# Designing a nanobody against a Comamonas Rap1a domain protein

The target is a Rap1a immunity protein domain-containing protein from Comamonas.

Target sequence: MKTFISILMLLACGAVAAQPAPKLNERLLRAALEDSLKDADSAKFKNIRYKPSEVGLWKMCGQVNAKNGYGAYSGFERFIGFAIKNQGEPLQYLVLSIGEAAESLCAKDGLN

Starting nanobody, numbered sequentially rather than by an antibody scheme: EVQLVESGGGLVQAGGSLRLSCVASGIDIDGAAIAWYRQPPGNERDWVATIIRRSKEYADSVKGRFTVSRDNAKNTLYLQMNSLEPEDTATYYCWDIRRKIWGQGTLVTVSS

The two are predicted to dock like this:
Amino acid sequence: MKTFISILMLLACGAVAAQPAPKLNERLLRAALEDSLKDADSAKFKNIRYKPSEVGLWKMCGQVNAKNGYGAYSGFERFIGFAIKNQGEPLQYLVLSIGEAAESLCAKDGLN
Amino acid sequence: EVQLVESGGGLVQAGGSLRLSCVASGIDIDGAAIAWYRQPPGNERDWVATIIRRSKEYADSVKGRFTVSRDNAKNTLYLQMNSLEPEDTATYYCWDIRRKIWGQGTLVTVSS
């Protein structure tokens, strides 16, 4: 009985990866993509997927479609990045890559 | 003013090893989200590796050969490159993902 309780307490300490991803904030995501897109304010998103990496950190994949330099939408592209939410701090997005490299990286993690 | 300065590049024979440094000033490397990129001659910049907190990710082309690490006392990020191939020839850059700041780059040439 006592040994069983000690084992259960150790297993409970290892459950940090189950934390749910934060609610999507499209305004902040557009801001994180501003340097990667011609018109980030026009960005449309779909298929946003998350994978926990550690407490308060998720790998994030999704698709984005924004107006190009001619003011036209030309299709959805894959992006990969991170969502960061530390307790008591604002939500942050970091964008690592957009396009073909992101397709490969997202597919590798089953986040396509 | 935030700056990243890469060093440690040079000429090395195939199969050799090299350690690149990325020295940060104006920020604390411990809290930074940093990626390594490389630009082969005549090509676009390619992602190599990322470190955010304890989480490390590598491009498939370098996985098992390259290792990223931090030295918080020296405010420095390292890229250890082993089993180098001629295809690893590139200018290597460190990049602060959040602040979108690039270093100046350090040239690595791998000869056959």

All structures and outcomes here are computed predictions, and none has been checked by experiment.

Trial 1. Problem: In the binder's CDR2, S55 hydrogen-bonds to target S53 and E54. What does S to T at position 55 do? Solution: It is predicted to strengthen binding and becomes the baseline. T55 keeps those bonds, adds a backbone bond to target E54 and packs against F82, so its extra methyl group probably helps.

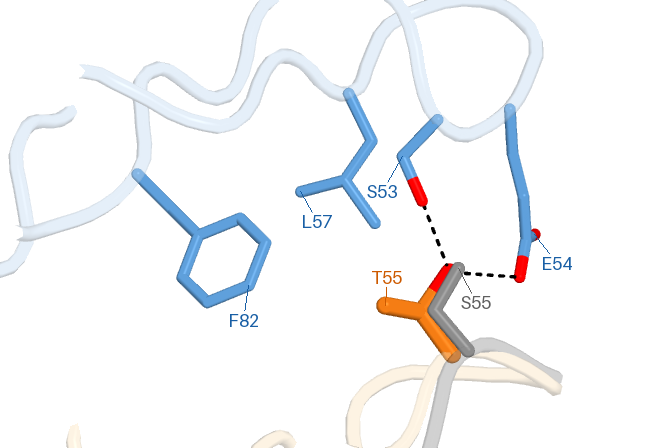
S to T at position 55 near target S53, E54 and F82, with the old side chain gray, the new orange and target residues blue. Dashes in these pictures mark polar contacts in a single prediction; only those that persist from model to model count as bonds in the text.

Trial 2. Problem: Binder R53 hydrogen-bonds to target V55 and N86, R54 to E54, and T55 to S53 and E54, while Y58 grazes L105. What follows from R to K at position 53, R to Y at 54, T to K at 55 and Y to I at 58? Solution: The set is predicted to destabilize the complex greatly and is dropped. No reliable pose emerges, perhaps because the loop's hydrogen bonds are disrupted.

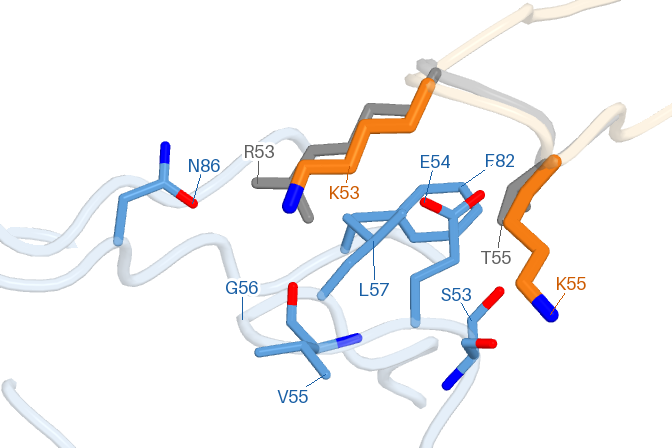
R to K at position 53 and T to K at 55, overlaid on the baseline pose near target S53, E54 and N86.

Trial 3. Problem: Binder E57 touches target F82 and forms a salt bridge with K59, but lies near the negative D109. How does E to K at position 57 fare? Solution: It is predicted to be severely damaging, so E57 stays. The binder's placement becomes uncertain; repulsion from target K59 plausibly outweighs any relief near D109.

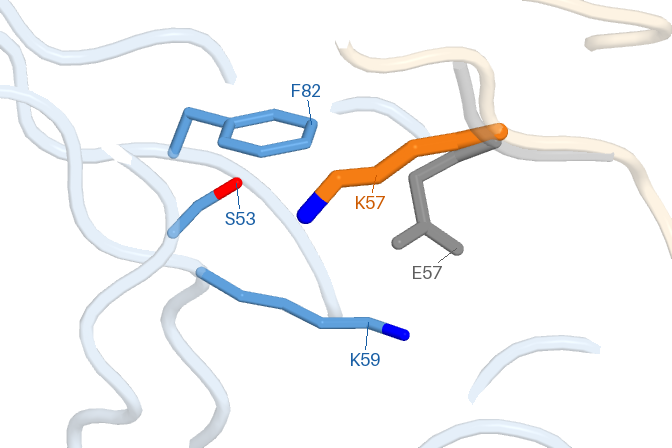
E to K at position 57, overlaid on the baseline pose near target K59 and F82.

Trial 4. Problem: Binder D28 and A32 in CDR1 lack steady contacts, while T55 and E57 both touch target F82. What about D to T at position 28, A to G at 32, T to S at 55 and E to L at 57? Solution: This variant is predicted to bind more weakly and is set aside. Binder L57 reaches target I80, but losing the K59 salt bridge and this pair's F82 packing may cost more.

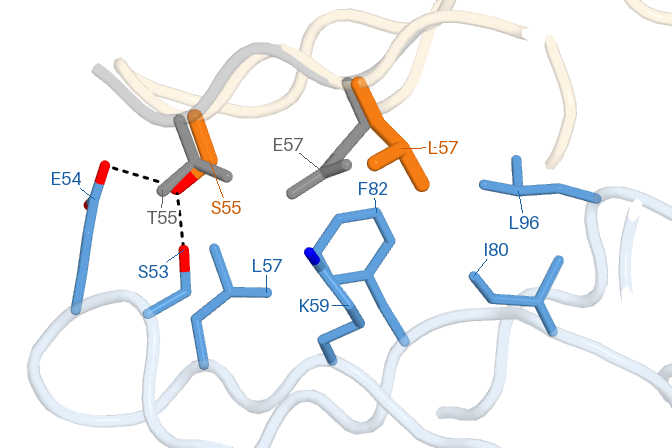
T to S at position 55 and E to L at 57, near target K59, I80 and F82.

Trial 5. Problem: Binder T50 touches target L96, R54 bonds to E54, E57 pairs with K59, and I97 in CDR3 meets L94. What comes of T to S at position 50, R to N at 54, E to P at 57 and I to M at 97? Solution: Together they are predicted to weaken binding, and the baseline holds. M97 adds target L96, but S50 only brushes it and P57 loses the salt bridge; either loss could contribute.

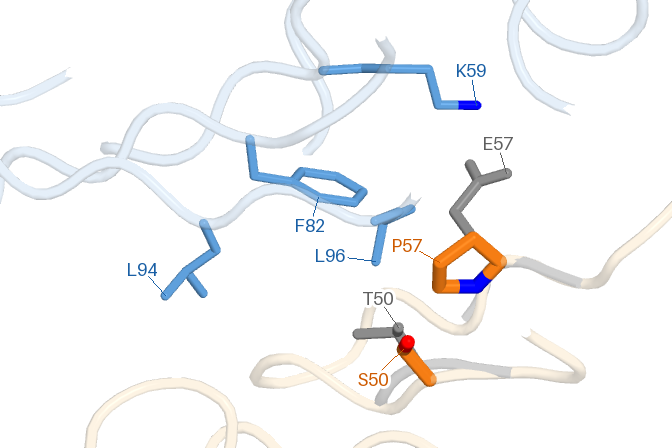
E to P at position 57 and T to S at 50, near target K59, F82 and L96.

Trial 6. Problem: Binder R98 in CDR3 rests against target Q92 and hydrogen-bonds to it. What does R to F at position 98 bring? Solution: It is predicted to be tolerated, without gain, and is not kept. F98 lies against target I84 and Q92, apparently trading a hydrogen bond for comparable packing.

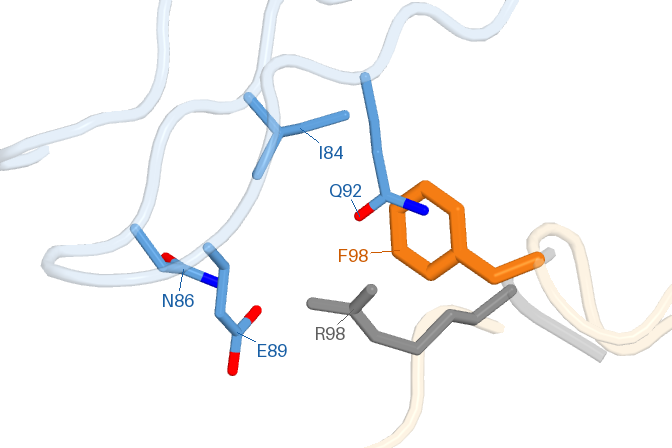
R to F at position 98, near target I84 and Q92.

Trial 7. Problem: Binder I52 packs against target L57 and F82, R53 and R54 contact E54, and Y58 skims L105. What happens with I to T at position 52, R to K at 53, R to S at 54 and Y to H at 58? Solution: Binding is predicted to weaken sharply, so the baseline stands. There is no dependable pose, and poorer hydrophobic packing at 52 or the loss of R53 may be responsible.

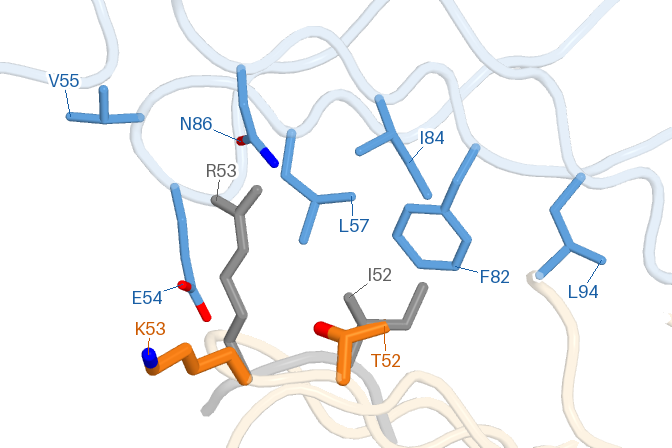
R to K at position 53 and I to T at 52, overlaid on the baseline pose near target E54, L57 and F82.

Trial 8. Problem: Binder D30 and K56 have no lasting contacts, I52 touches target L57 and F82, and I97 touches L94. How do D to G at position 30, I to L at 52, K to L at 56 and I to L at 97 fare? Solution: They are predicted to stabilize the complex and all enter the baseline. L52 adds target I84, L97 adds L96, and R53 forms a salt bridge with E54. Leucine may fit these hydrophobic strands better, though no change is isolated.

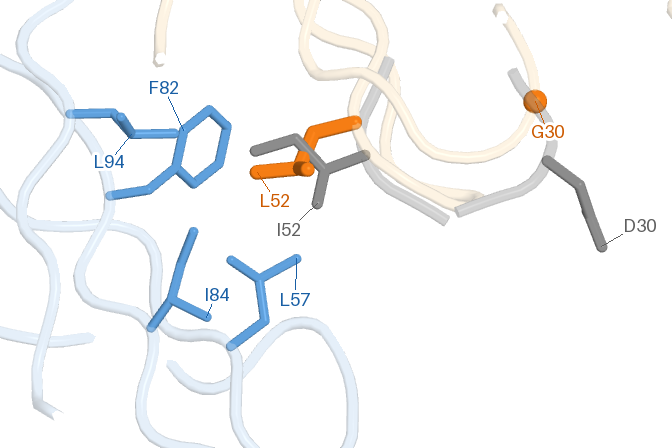
I to L at position 52 and D to G at 30, with target L57, F82 and I84.

Trial 9. Problem: Binder R53 and T55 engage target E54, E57 pairs with K59, and R98 bonds to Q92. What results from R to P at position 53, T to S at 55, E to A at 57 and R to W at 98? Solution: The variant is predicted to bind far more weakly and is discarded. It docks differently, with W98 against target K59, I80, F82 and L96, possibly because CDR2 has lost its polar anchors.

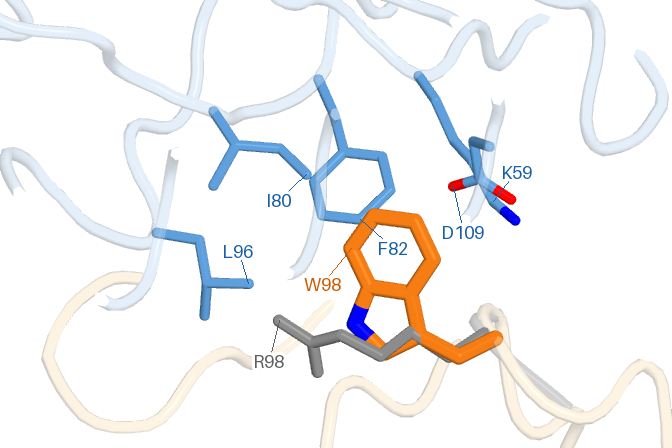
R to W at position 98 near target K59, I80, F82 and L96, with the old binder overlaid on the new pose.

Trial 10. Problem: Binder K100 in CDR3 forms a salt bridge with target D35. What does K to R at position 100 do? Solution: It is predicted to be damaging, so K100 remains. R100 pairs with both E34 and D35 of the target, so the contacts do not explain the result.

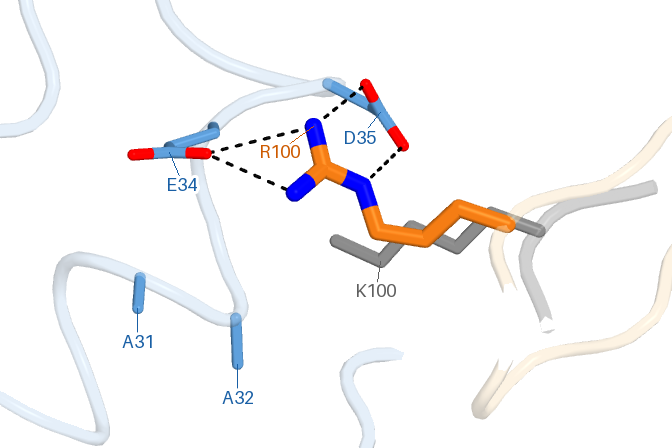
K to R at position 100, near target E34 and D35.

Trial 11. Problem: Binder R54 hydrogen-bonds through its backbone to target E54. How does R to Q at position 54 fare? Solution: Predicted binding is essentially unchanged, and R54 stays. Q54 makes the same bond, which probably needs no help from arginine's charge.

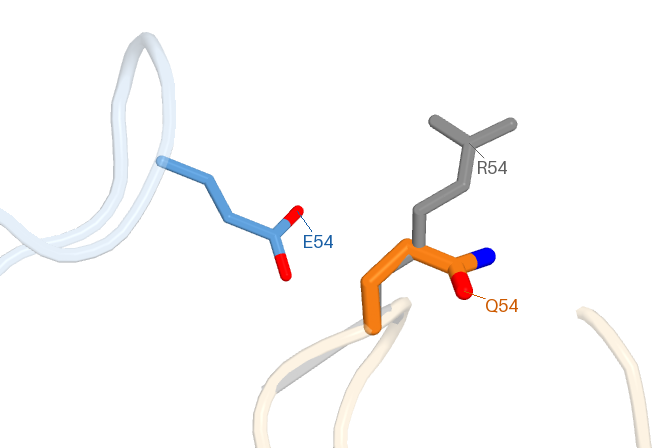
R to Q at position 54, near target E54.

Trial 12. Problem: Binder G30 has no steady partner, L52 covers target L57, F82 and I84, and R53 and T55 engage E54. What about G to D at position 30, L to A at 52, R to D at 53 and T to S at 55? Solution: The combination is predicted to be highly damaging and is dropped. No clear pose forms; alanine may leave a gap, and D53 may repel target E54.

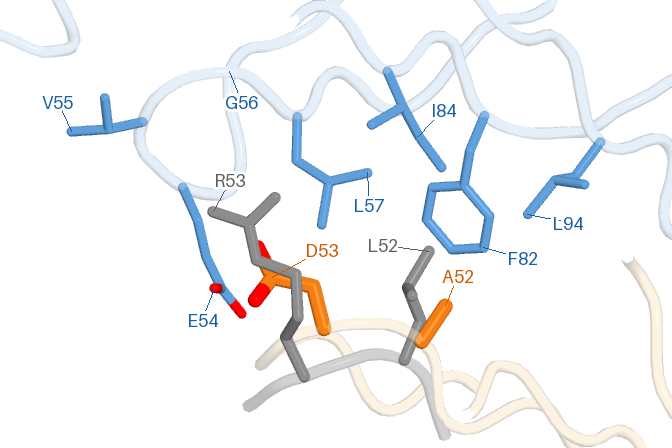
R to D at position 53 and L to A at 52, overlaid on the baseline pose near target E54, L57 and F82.

Trial 13. Problem: Binder R98 hydrogen-bonds to target Q92. What follows from R to N at position 98? Solution: The change is predicted to be tolerated but neutral, and is not adopted. N98 also bonds to target Q92, suggesting that the charge is dispensable.

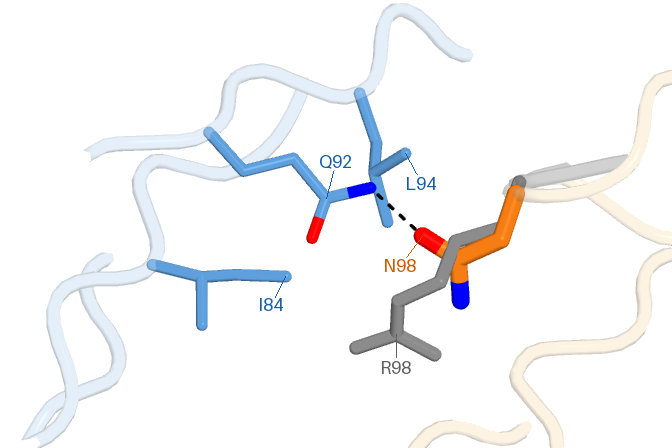
R to N at position 98, near target I84, Q92 and L94.

Trial 14. Problem: Given that same bond to target Q92, what does R to L at position 98 do? Solution: Predicted binding stays level, and the baseline is retained. Binder L98 packs against target L94, perhaps offsetting the lost hydrogen bond, while binder R53 loses its salt bridge.

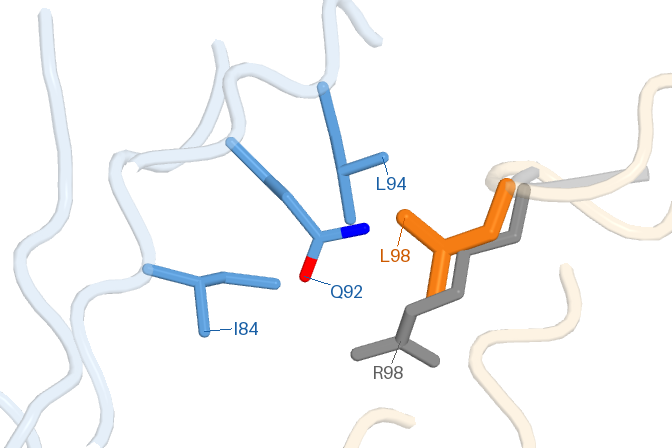
R to L at position 98, near target I84, Q92 and L94.

Trial 15. Problem: Binder I29 and I34 in CDR1 lack stable contacts, E57 pairs with target K59 near D109, and R98 bonds to Q92. What comes of I to V at position 29, I to L at 34, E to M at 57 and R to F at 98? Solution: The set is predicted to be advantageous and becomes the baseline. M57 spreads over target K59, I80, F82 and L96, and F98 over I84, Q92 and L94. Because F98 alone is neutral on an earlier baseline, flexible, uncharged M57 is a plausible contributor, but the effects cannot be separated.

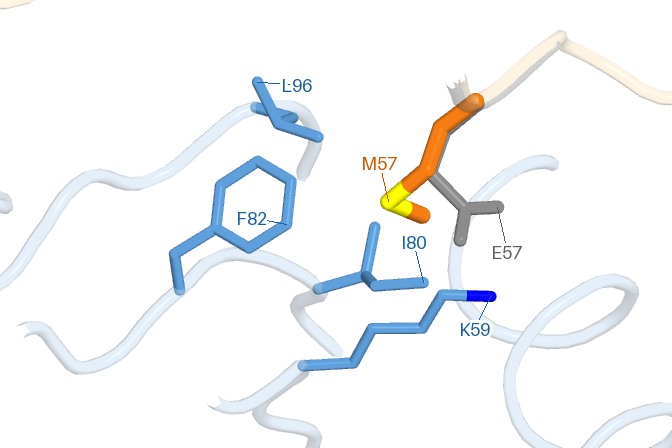
E to M at position 57, near target K59, I80, F82 and L96.

Trial 16. Problem: Binder R54 bonds to target E54, A59 grazes L105, and L97 and F98 share L94. What happens with R to G at position 54, A to Q at 59, L to K at 97 and F to W at 98? Solution: They are predicted to destabilize the complex severely, and none is kept. K97 loses target L96, W98 loses L94, and T55 no longer bonds to E54. A charge on the hydrophobic surface and a looser CDR2 could both hurt.

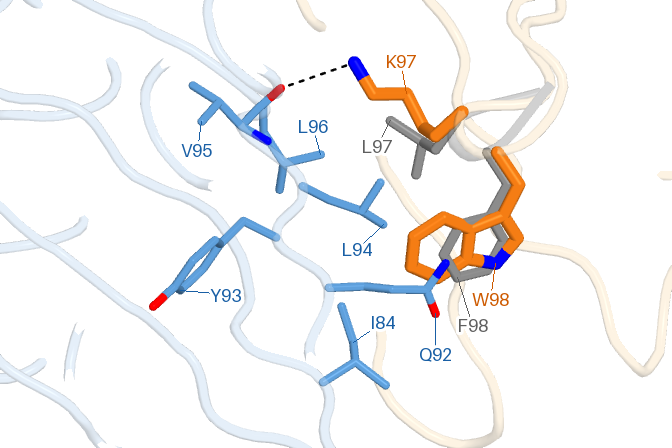
L to K at position 97 and F to W at 98, near target I84, Q92, L94 and L96.

Trial 17. Problem: Binder L52 touches target L57 and F82, R54 and T55 bond to E54, and L97 covers L94 and L96. How do L to R at position 52, R to K at 54, T to I at 55 and L to Y at 97 fare? Solution: This design is predicted to bind much more weakly and is set aside. Its pose is unresolved; burying a charge at 52 and removing the hydroxyl at 55 are possible causes.

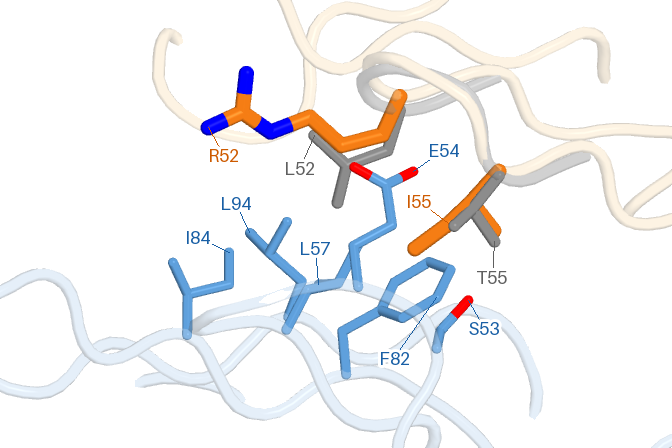
L to R at position 52 and T to I at 55, overlaid on the baseline pose near target S53, E54, L57 and F82.

Trial 18. Problem: Binder R53 bonds to target V55 and N86, R54 and T55 bond to E54, and Y58 brushes L105. What results from R to F at position 53, R to Y at 54, T to V at 55 and Y to F at 58? Solution: The changes are predicted to weaken binding greatly and are rejected. No trustworthy pose appears, perhaps because the F53 and V55 side chains of the binder cannot hydrogen-bond.

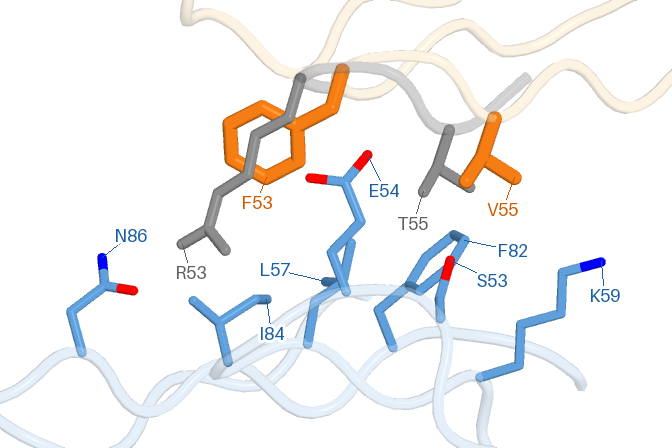
R to F at position 53 and T to V at 55, near target S53, E54 and N86.

Trial 19. Problem: Binder L52 and M57 share target F82, R54 bonds to E54, and L97 meets L94 and L96. What about L to K at position 52, R to N at 54, M to F at 57 and L to I at 97? Solution: The set is predicted to be very damaging, leaving the baseline in place. The binder cannot be placed reliably; charged K52 or rigid F57 may fit the hydrophobic patch poorly.

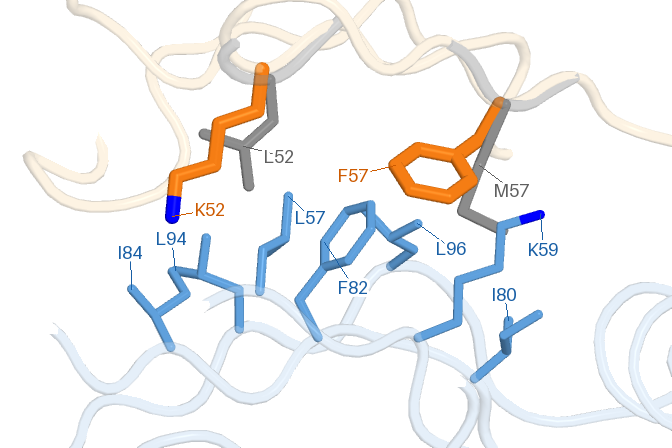
M to F at position 57 and L to K at 52, overlaid on the baseline pose near target L57, I80 and F82.

The best design carries the changes from trials 1, 8 and 15, and is predicted to bind far more tightly than the start, with a confidently modelled interface.

Final sequence: EVQLVESGGGLVQAGGSLRLSCVASGIDVGGAALAWYRQPPGNERDWVATILRRTLMYADSVKGRFTVSRDNAKNTLYLQMNSLEPEDTATYYCWDLFRKIWGQGTLVTVSS

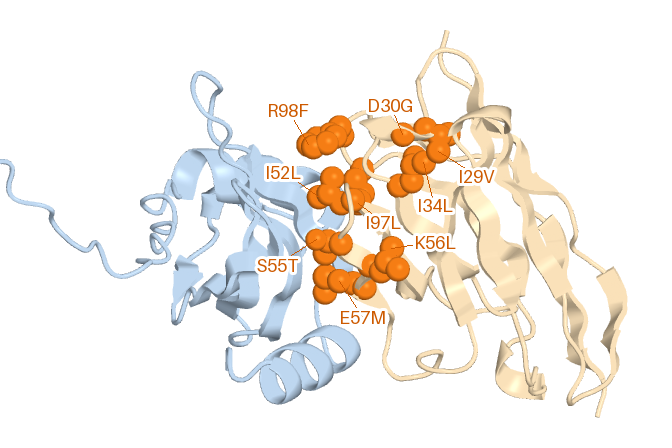
The final complex, with the target pale blue, the binder pale orange and side chains that differ from the start as orange spheres.

The predictions favor a binder that covers the hydrophobic face of the target's strands: L57, I80, F82, I84, L94 and L96. Binder L52, M57 and L97 supply suitable nonpolar side chains, although each arrives alongside other changes. Hydrophobicity at 57 is no guarantee, since combinations containing L or F there are predicted to weaken binding.

Beside that patch, the predictions favor binder T55, which combines packing with hydrogen bonds to target S53 and E54, and K100 over arginine opposite target D35. R53 appears worth keeping, though it is only ever replaced in combination. Position 54 tolerates Q, and position 98 tolerates F, N or L. Framework Y37, W47 and D60 go untested, but contact target L96, L105 and K108 respectively.

The predictions disfavor lysine at binder position 57, facing target K59. They also disfavor combinations that put charge at 52 or 97, shrink the side chain at 52, or strip the hydrogen-bonding groups from 53 and 55.